The target is a DUF4352 domain-containing protein from Actinomycetota.

Target sequence: MTDAEHRRDGDRGKATLRETRDRGRMVRRRNVAAVAMLASLAACVSTKANQPPSSPSIPTTTVSMGQRVETTAGNIVVVYSLLPSVGKAPGANMVLVAADIQACAGAHPTTVTGVQRTLFVVETPDDHAWPSVAAVKKPELKPALFAKPKQCERGWVTFSIPQAQKPAYVVLNSSALVKWKIP

Starting minibinder sequence: MERDELDRALGEIAREAARAFEARRGRPYPPRSFLVKYGDDLFSVTVDRERGRISVSVSHERKPGRRTRRRKREVLRVAKRLIRRAFRRLR

Predicted structure:
Amino acid sequence: MTDAEHRRDGDRGKATLRETRDRGRMVRRRNVAAVAMLASLAACVSTKANQPPSSPSIPTTTVSMGQRVETTAGNIVVVYSLLPSVGKAPGANMVLVAADIQACAGAHPTTVTGVQRTLFVVETPDDHAWPSVAAVKKPELKPALFAKPKQCERGWVTFSIPQAQKPAYVVLNSSALVKWKIP
Amino acid sequence: MERDELDRALGEIAREAARAFEARRGRPYPPRSFLVKYGDDLFSVTVDRERGRISVSVSHERKPGRRTRRRKREVLRVAKRLIRRAFRRLR
Repeated sequence: MTDAEHRRDGDRGKATLRETRDRGRMVRRRNVAAVAMLASLAACVSTKANQPPSSPSIPTTTVSMGQRVETTAGNIVVVYSLLPSVGKAPGANMVLVAADIQACAGAHPTTVTGVQRTLFVVETPDDHAWPSVAAVKKPELKPALFAKPKQCERGWVTFSIPQAQKPAYVVLNSSALVKWKIP
Repeated sequence: MERDELDRALGEIAREAARAFEARRGRPYPPRSFLVKYGDDLFSVTVDRERGRISVSVSHERKPGRRTRRRKREVLRVAKRLIRRAFRRLR
């Protein structure tokens, strides 16, 4: 019996060694914490486990291309458009897409007000988030911190996504999610 | 003072990194990067929660000299302390 061979890593990789899964404690930890922190006076009592505030508690805002959104970091961000094919990506069946993005400082920039390409991802309809990659379309969005109101940076951010999928949203990847729906 | 500004910025980054982790719970998102200024240098602090790594790179076009490399190491030390503290509070 060569079952030993199939225990080659593959089996072991499958066997329970998924500490991350076993880390359900993260979920449990969060559940407990959320309930406790709610200052939900009801939590002390009475009610059985009502829904703890569901995670994530941070709302997701969805807007149309061209709409401006002000973020908690003091940025005003706009995604104007997405080009569906700006080059071939490494990897089988991948394509490069690019979004025209502008970020400006609002009225009260803080020490963290600014922009860089890594704040953005593209979501495909299967809810997978695809990170930005090195730009292939100029001018590219350059990293910047904004010291004064109305300072702006605008440029292209490039993403690699599966060729078979249409991009669904450009997403600002921060503590509050902002999604620009791709028409 | 430059150092006080750095400490405040890294503190804000640490809190933002913790909020971003909670907001993306259950969804795979790429490691989050944050810009921070120290004097006339601009650094990118990258937080990779899955690997437990924090890294720092120089973001401006100017070639880094000895002062910039020293500042980078200092930014990394402070960022590790503050960000790891913020993540422990999530547990």

All structures and binding effects described here are computed predictions, and none has been measured.

What does p.Phe21Met do in the binder's first helix? It is predicted to weaken binding. Neither side chain keeps steady contact with the target, but the binder shifts, gaining some contacts while losing hydrogen bonds such as those from its Glu12 and Arg24 to target Thr111 and Asn173. The rigid ring may support the binder's own fold. The starting design remains the baseline.

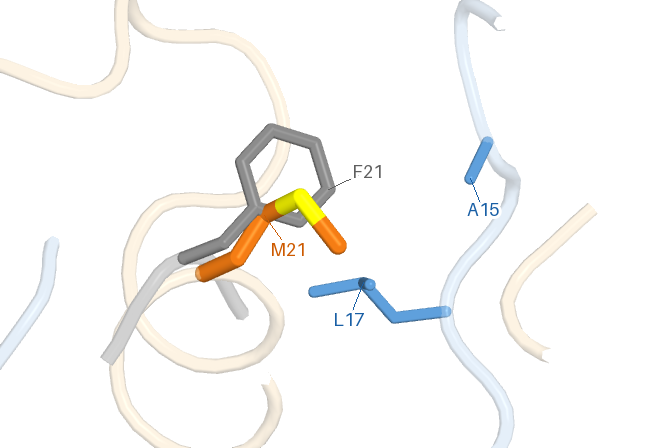
The p.Phe21Met change with target Ala15 and Leu17, showing the old side chain in gray, the new one in orange and target residues in blue. Throughout, dashed lines are the polar contacts of just the one model drawn; the discussion ignores those that don't recur across predictions.

How does p.Arg19Glu, a charge reversal in the same helix, fare? It ranks higher and becomes the baseline. The arginine only grazes target Ser175, and the glutamate has no lasting contact. The benefit is probably indirect: the pose adjusts, and binder Ser33 gains hydrogen bonds to target Gln116 and Thr118.

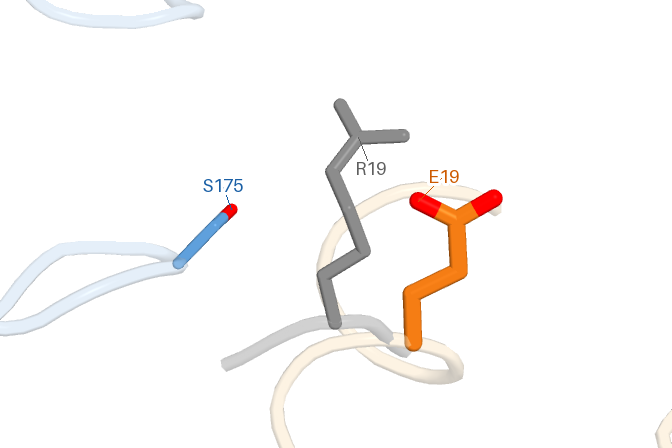
The p.Arg19Glu change beside target Ser175.

What about p.Glu12Lys, earlier in that helix? Predicted binding weakens sharply, and the binder can no longer be placed with confidence. In the baseline, Glu12 hydrogen-bonds to target Thr111 and rests against Val112. A carboxylate readily accepts a hydrogen bond from threonine, which lysine's charged amine cannot do, and that may explain the loss.

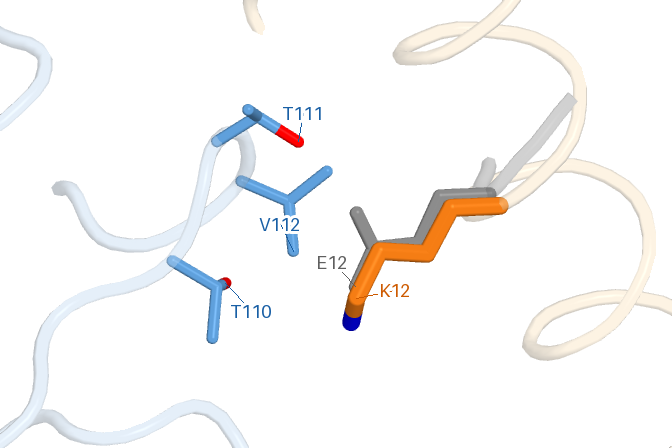
The p.Glu12Lys change with target Thr110, Thr111 and Val112.

What follows from p.Leu42Val in the binder's second strand? The variant ranks lower. Leucine lies against target Pro143 and Leu145, whereas the shorter valine only brushes Leu145, so this nonpolar patch seems to need the extra reach. In the shifted pose, binder Arg27 gains a salt bridge to target Glu123 but nears the like-charged Lys179, and binder Ser33 loses its bond to target Gln116.

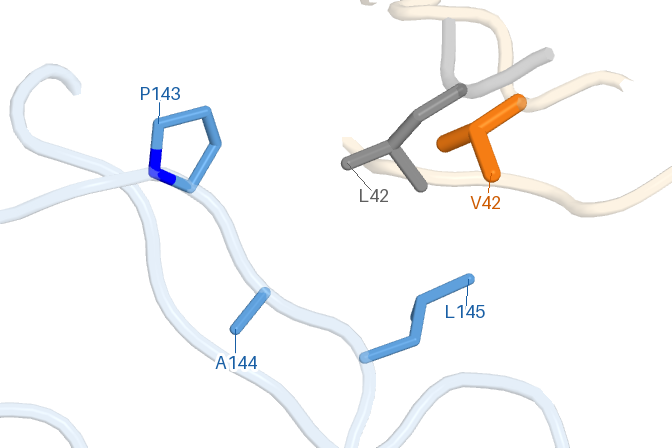
The p.Leu42Val change with target Pro143, Ala144 and Leu145.

What is the effect of p.Glu16Lys in the first helix? It is predicted to weaken binding greatly, leaving no reliable pose. Binder Glu16 hydrogen-bonds to target Ser175, and lysine replaces that acceptor with a longer, positive side chain. This face of the helix may tolerate positive charge poorly.

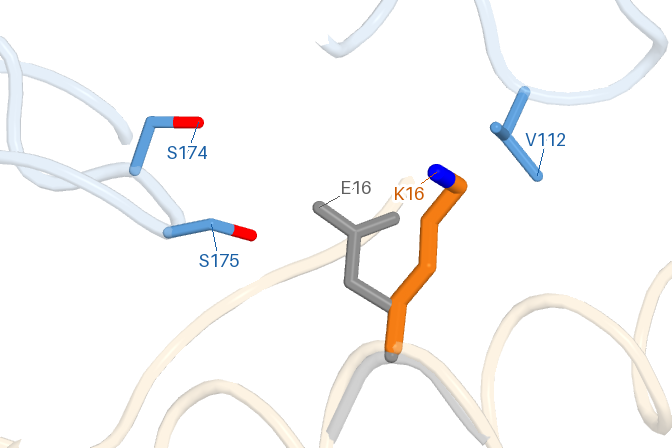
The p.Glu16Lys change with target Val112, Ser174 and Ser175.

Where does p.Tyr29His, in the loop after that helix, leave the design? It ranks far lower. The tyrosine nestles against target Val121, Ala129, Val171, Asn173 and Leu177 and hydrogen-bonds to Glu123. Histidine makes no stable contact, and the binder docks differently. Its smaller, more polar ring probably cannot cover this largely hydrophobic surface.

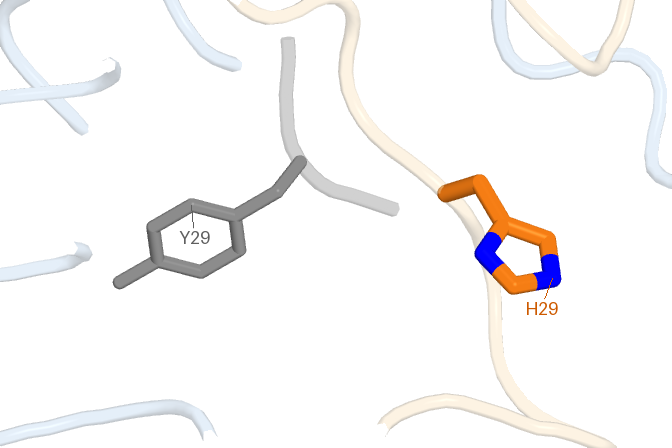
The binder around the p.Tyr29His change.

How does the same loop respond to p.Arg32Pro? Predicted binding is essentially unchanged, so the baseline stays. Arginine leans on target Asn173 and Ser174 and hydrogen-bonds to their backbone, while proline hardly reaches either. Binder Glu16 also loses its bond to target Ser175. New packing, of binder Tyr29 on target Glu123 and binder Pro30 on target Ala129, may compensate.

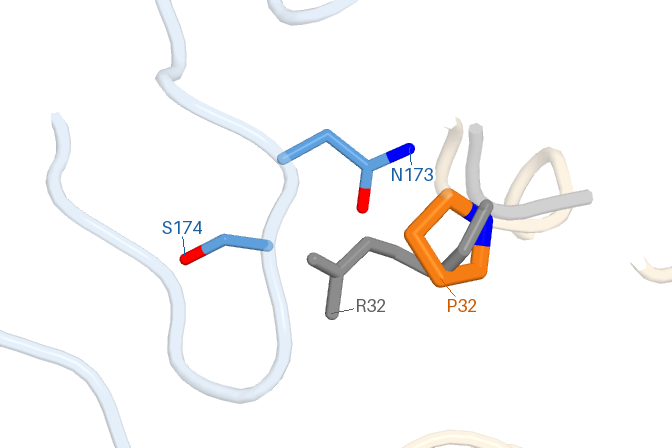
The p.Arg32Pro change with target Asn173 and Ser174.

And what does p.Tyr29Arg do in that loop? This variant ranks far below the baseline. Arginine could in principle pair with target Glu123, but it finds no steady partner, tyrosine's contacts vanish, and the binder adopts another pose. Together with the histidine result, this suggests that the site needs a broad, mostly nonpolar ring more than hydrogen-bonding ability alone.

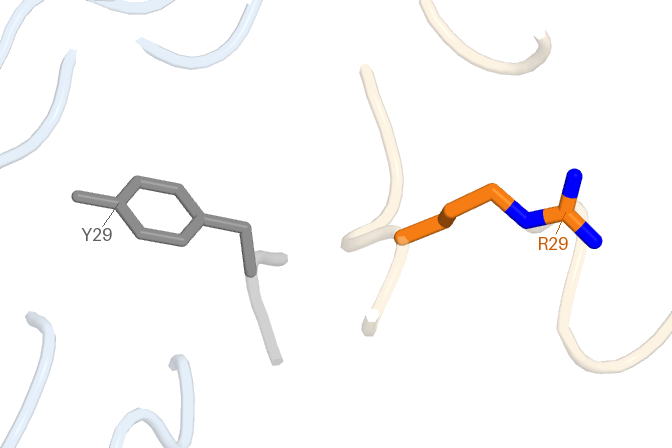
The binder around the p.Tyr29Arg change.

What comes of p.Glu22Gln in the first helix? It is predicted to weaken binding severely, with the binder settling in a different arrangement. The change removes a negative charge while keeping nearly the same shape. Neither residue consistently touches the target, so the contacts do not explain the result.

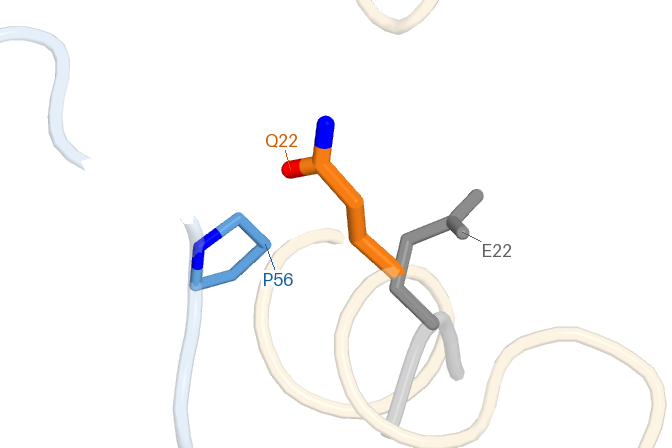
The p.Glu22Gln change with target Pro56.

How does p.Gly26Asp, just beyond that helix, compare? It ranks much lower. Neither residue holds a target contact, yet binder Arg27 leaves target Ile58, binder Tyr29 leaves target Val171, and binder Ser33 loses its bond to target Gln116. Glycine allows backbone angles that other residues find costly, so it may shape the turn that presents this loop.

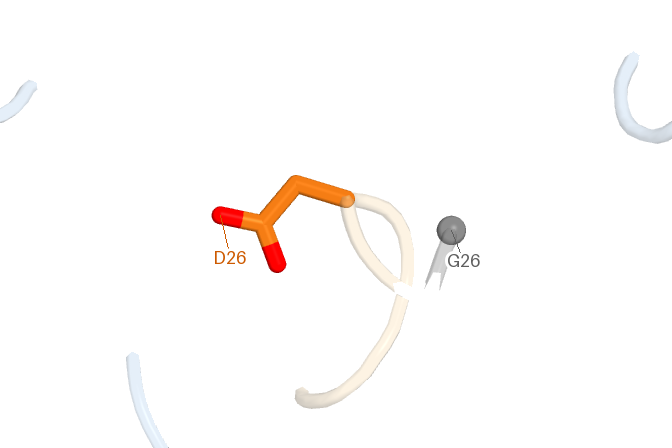
The binder around the p.Gly26Asp change.

What happens with p.Arg49Trp, in the loop after the second strand? Binding is predicted to weaken. Like the arginine, the bulky tryptophan has no regular target partner. The pose shifts, separating binder Tyr29 from target Val171 and binder Ser33 from target Gln116, though the contacts do not reveal why.

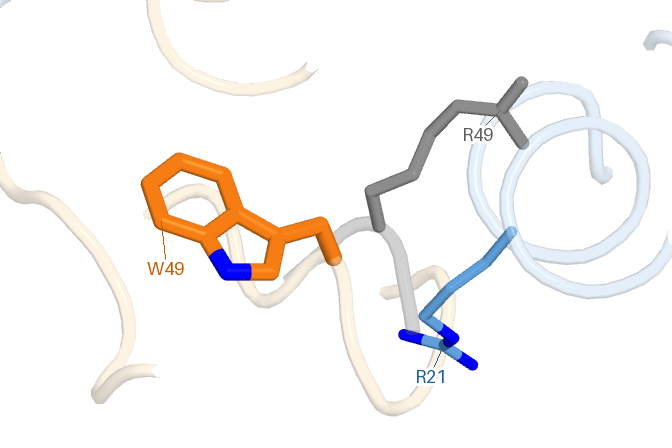
The p.Arg49Trp change with target Arg21.

What does p.Leu35Met do in the first strand? The design falls far down the ranking and has no dependable pose. Binder Leu35 sits against target Gln116, Pro143, Ala144 and Leu145. Methionine is also hydrophobic, but it is unbranched and more flexible, which suggests that leucine's shape matters here.

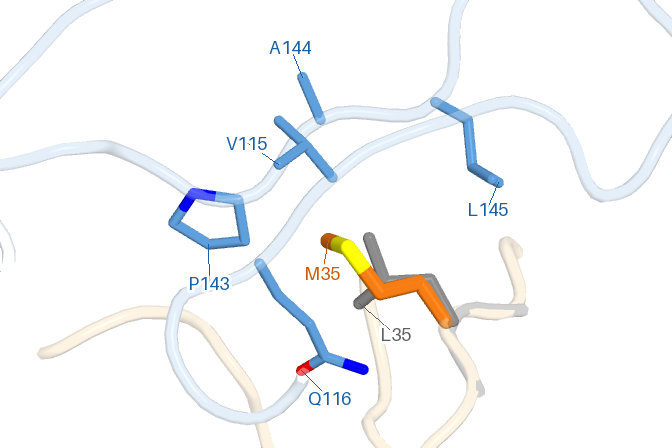
The p.Leu35Met change with target Val115, Gln116, Pro143, Ala144 and Leu145.

How does p.Glu61Tyr, in a later binder loop, turn out? It is predicted to weaken binding. The glutamate forms a salt bridge with target Lys142 while lying near the like-charged Glu140. Tyrosine removes both the attraction and the repulsion and simply packs against Lys142, apparently a poor exchange. Binder Ser33 also loses its bond to target Gln116.

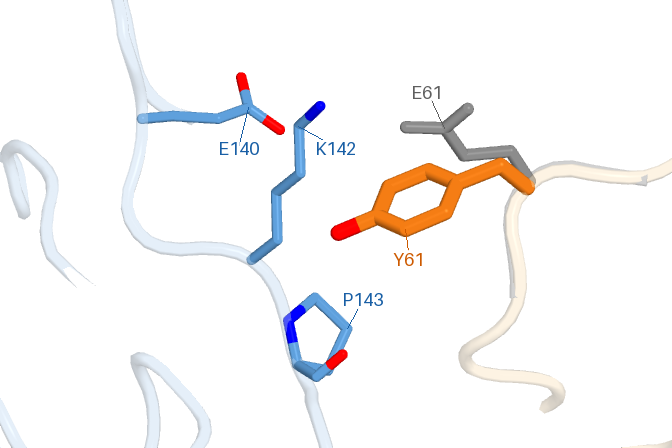
The p.Glu61Tyr change with target Glu140, Lys142 and Pro143.

What about p.Arg27Leu, in the loop following the first helix? It is predicted to strengthen binding and joins p.Arg19Glu in the baseline. Arginine hydrogen-bonds to the backbone of target Pro56 and packs against Ile58, whereas leucine only skims Ile58. Elsewhere, binder Tyr29 gains packing on target Glu123, and binder Glu16 loses its bond to target Ser175. A nonpolar residue may suit Ile58, but these contacts do not clearly account for the gain.

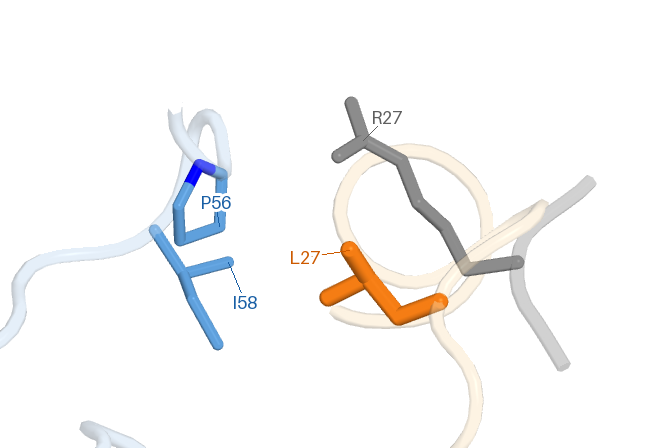
The p.Arg27Leu change with target Pro56 and Ile58.

What does p.Val36Tyr bring to the first strand? It ranks below the new baseline. Both side chains only graze target Leu145, so the ring adds no useful contact. Its bulk may displace the strand, since binder Ser33 loses its bonds to target Gln116 and Thr118, and binder Tyr29 slips off target Val171.

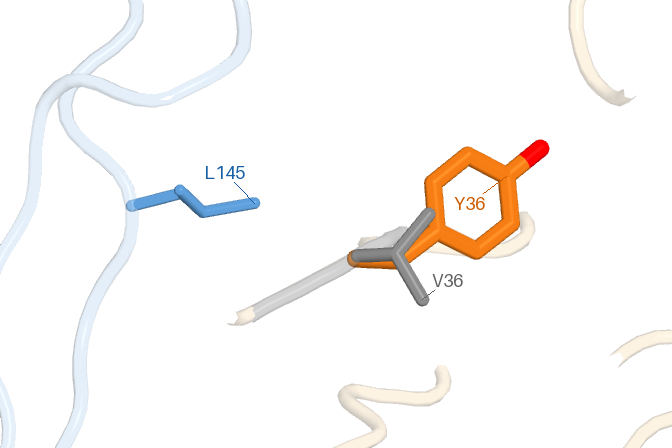
The p.Val36Tyr change beside target Leu145.

How does p.Pro30Glu, next to binder Tyr29, fare? Predicted binding is much weaker. Glutamate keeps the backbone hydrogen bond to target Asn173 but loses proline's packing on Val121. New backbone hydrogen bonds form nearby, while binder Ser33 loses target Gln116. Proline probably both stiffens the loop and suits the nonpolar valine better than a charged side chain does.

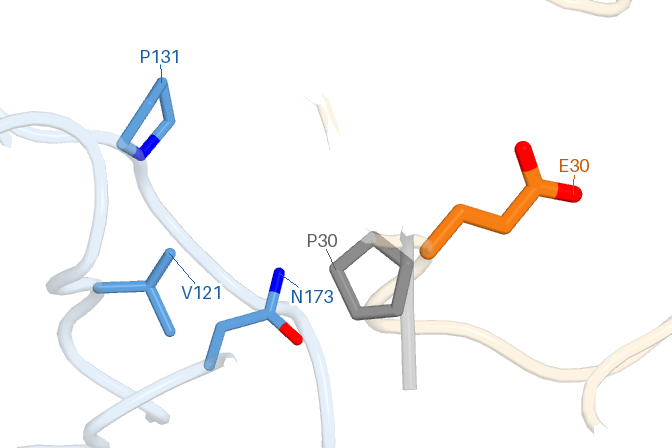
The p.Pro30Glu change with target Val121, Pro131 and Asn173.

What is the effect of p.Ala23Arg, late in the first helix? It ranks higher and is carried forward. Alanine scarcely reaches target Ser57 and Ile58, while arginine lies against Pro56 and Ile58, and binder Leu27 now packs on Ile58 too. With no salt bridge involved, the long side chain's reach is the likely benefit. The design improves even though binder Tyr29 loses packing on target Glu123 and binder Arg32 loses a bond to the backbone of target Ser174.

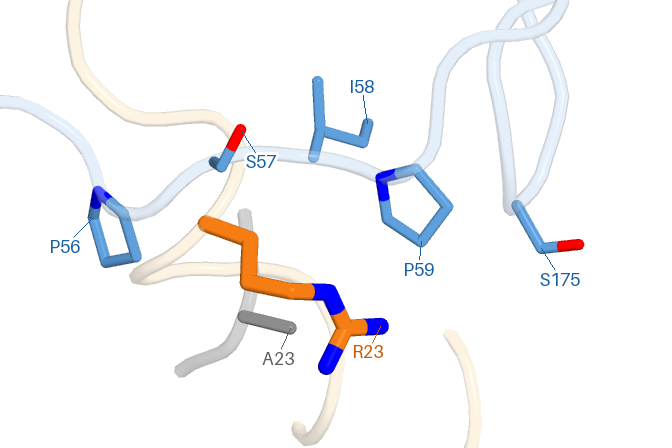
The p.Ala23Arg change with target Pro56, Ser57, Ile58, Pro59 and Ser175.

The best design combines p.Arg19Glu, p.Arg27Leu and p.Ala23Arg. It ranks far above the starting design, and its interface is predicted with confidence.

Final sequence: MERDELDRALGEIAREAAEAFERRRGLPYPPRSFLVKYGDDLFSVTVDRERGRISVSVSHERKPGRRTRRRKREVLRVAKRLIRRAFRRLR

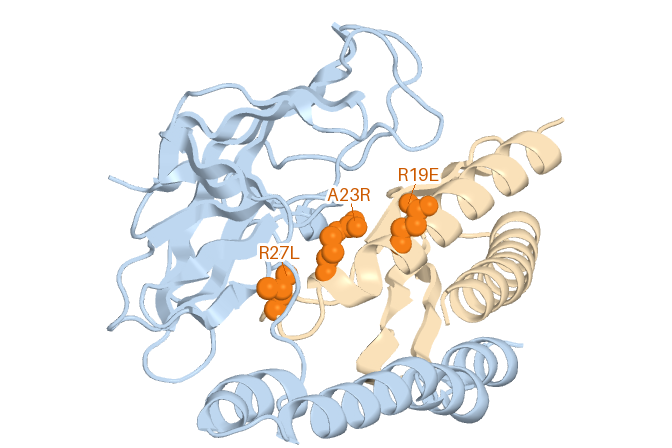
The whole final complex, with the target in pale blue, the binder in pale orange and side chains that differ from the start as orange spheres.

So what does this target want from a binder? The predictions favor well-fitted nonpolar contacts. Binder Tyr29 lays a large ring across target Val121, Ala129, Val171 and Leu177, with its hydroxyl bonded to Glu123 and the rigid binder Pro30 alongside. Binder Leu35 and Leu42 supply branched side chains of the right length for target Pro143 and Leu145, while the long Arg23 and nonpolar Leu27 cover target Ile58.

Around these, the predictions favor acidic binder Glu12 and Glu16 facing target Thr111 and Ser175, although the Glu16 bond itself can be lost without a drop in rank. Binder Ser33 offers a small hydroxyl to target Gln116 and Thr118, and its Gln116 bond disappears in many lower-ranked variants. Binder Phe21, Glu19, Glu22 and Gly26 are preferred despite lacking steady target contacts, whereas position 32 accepts either arginine or proline.

The changes to avoid in the binder are lysine at 12 or 16, histidine or arginine at 29, glutamate at 30, methionine at 35, valine at 42, and the large aromatics tried at 36, 49 and 61.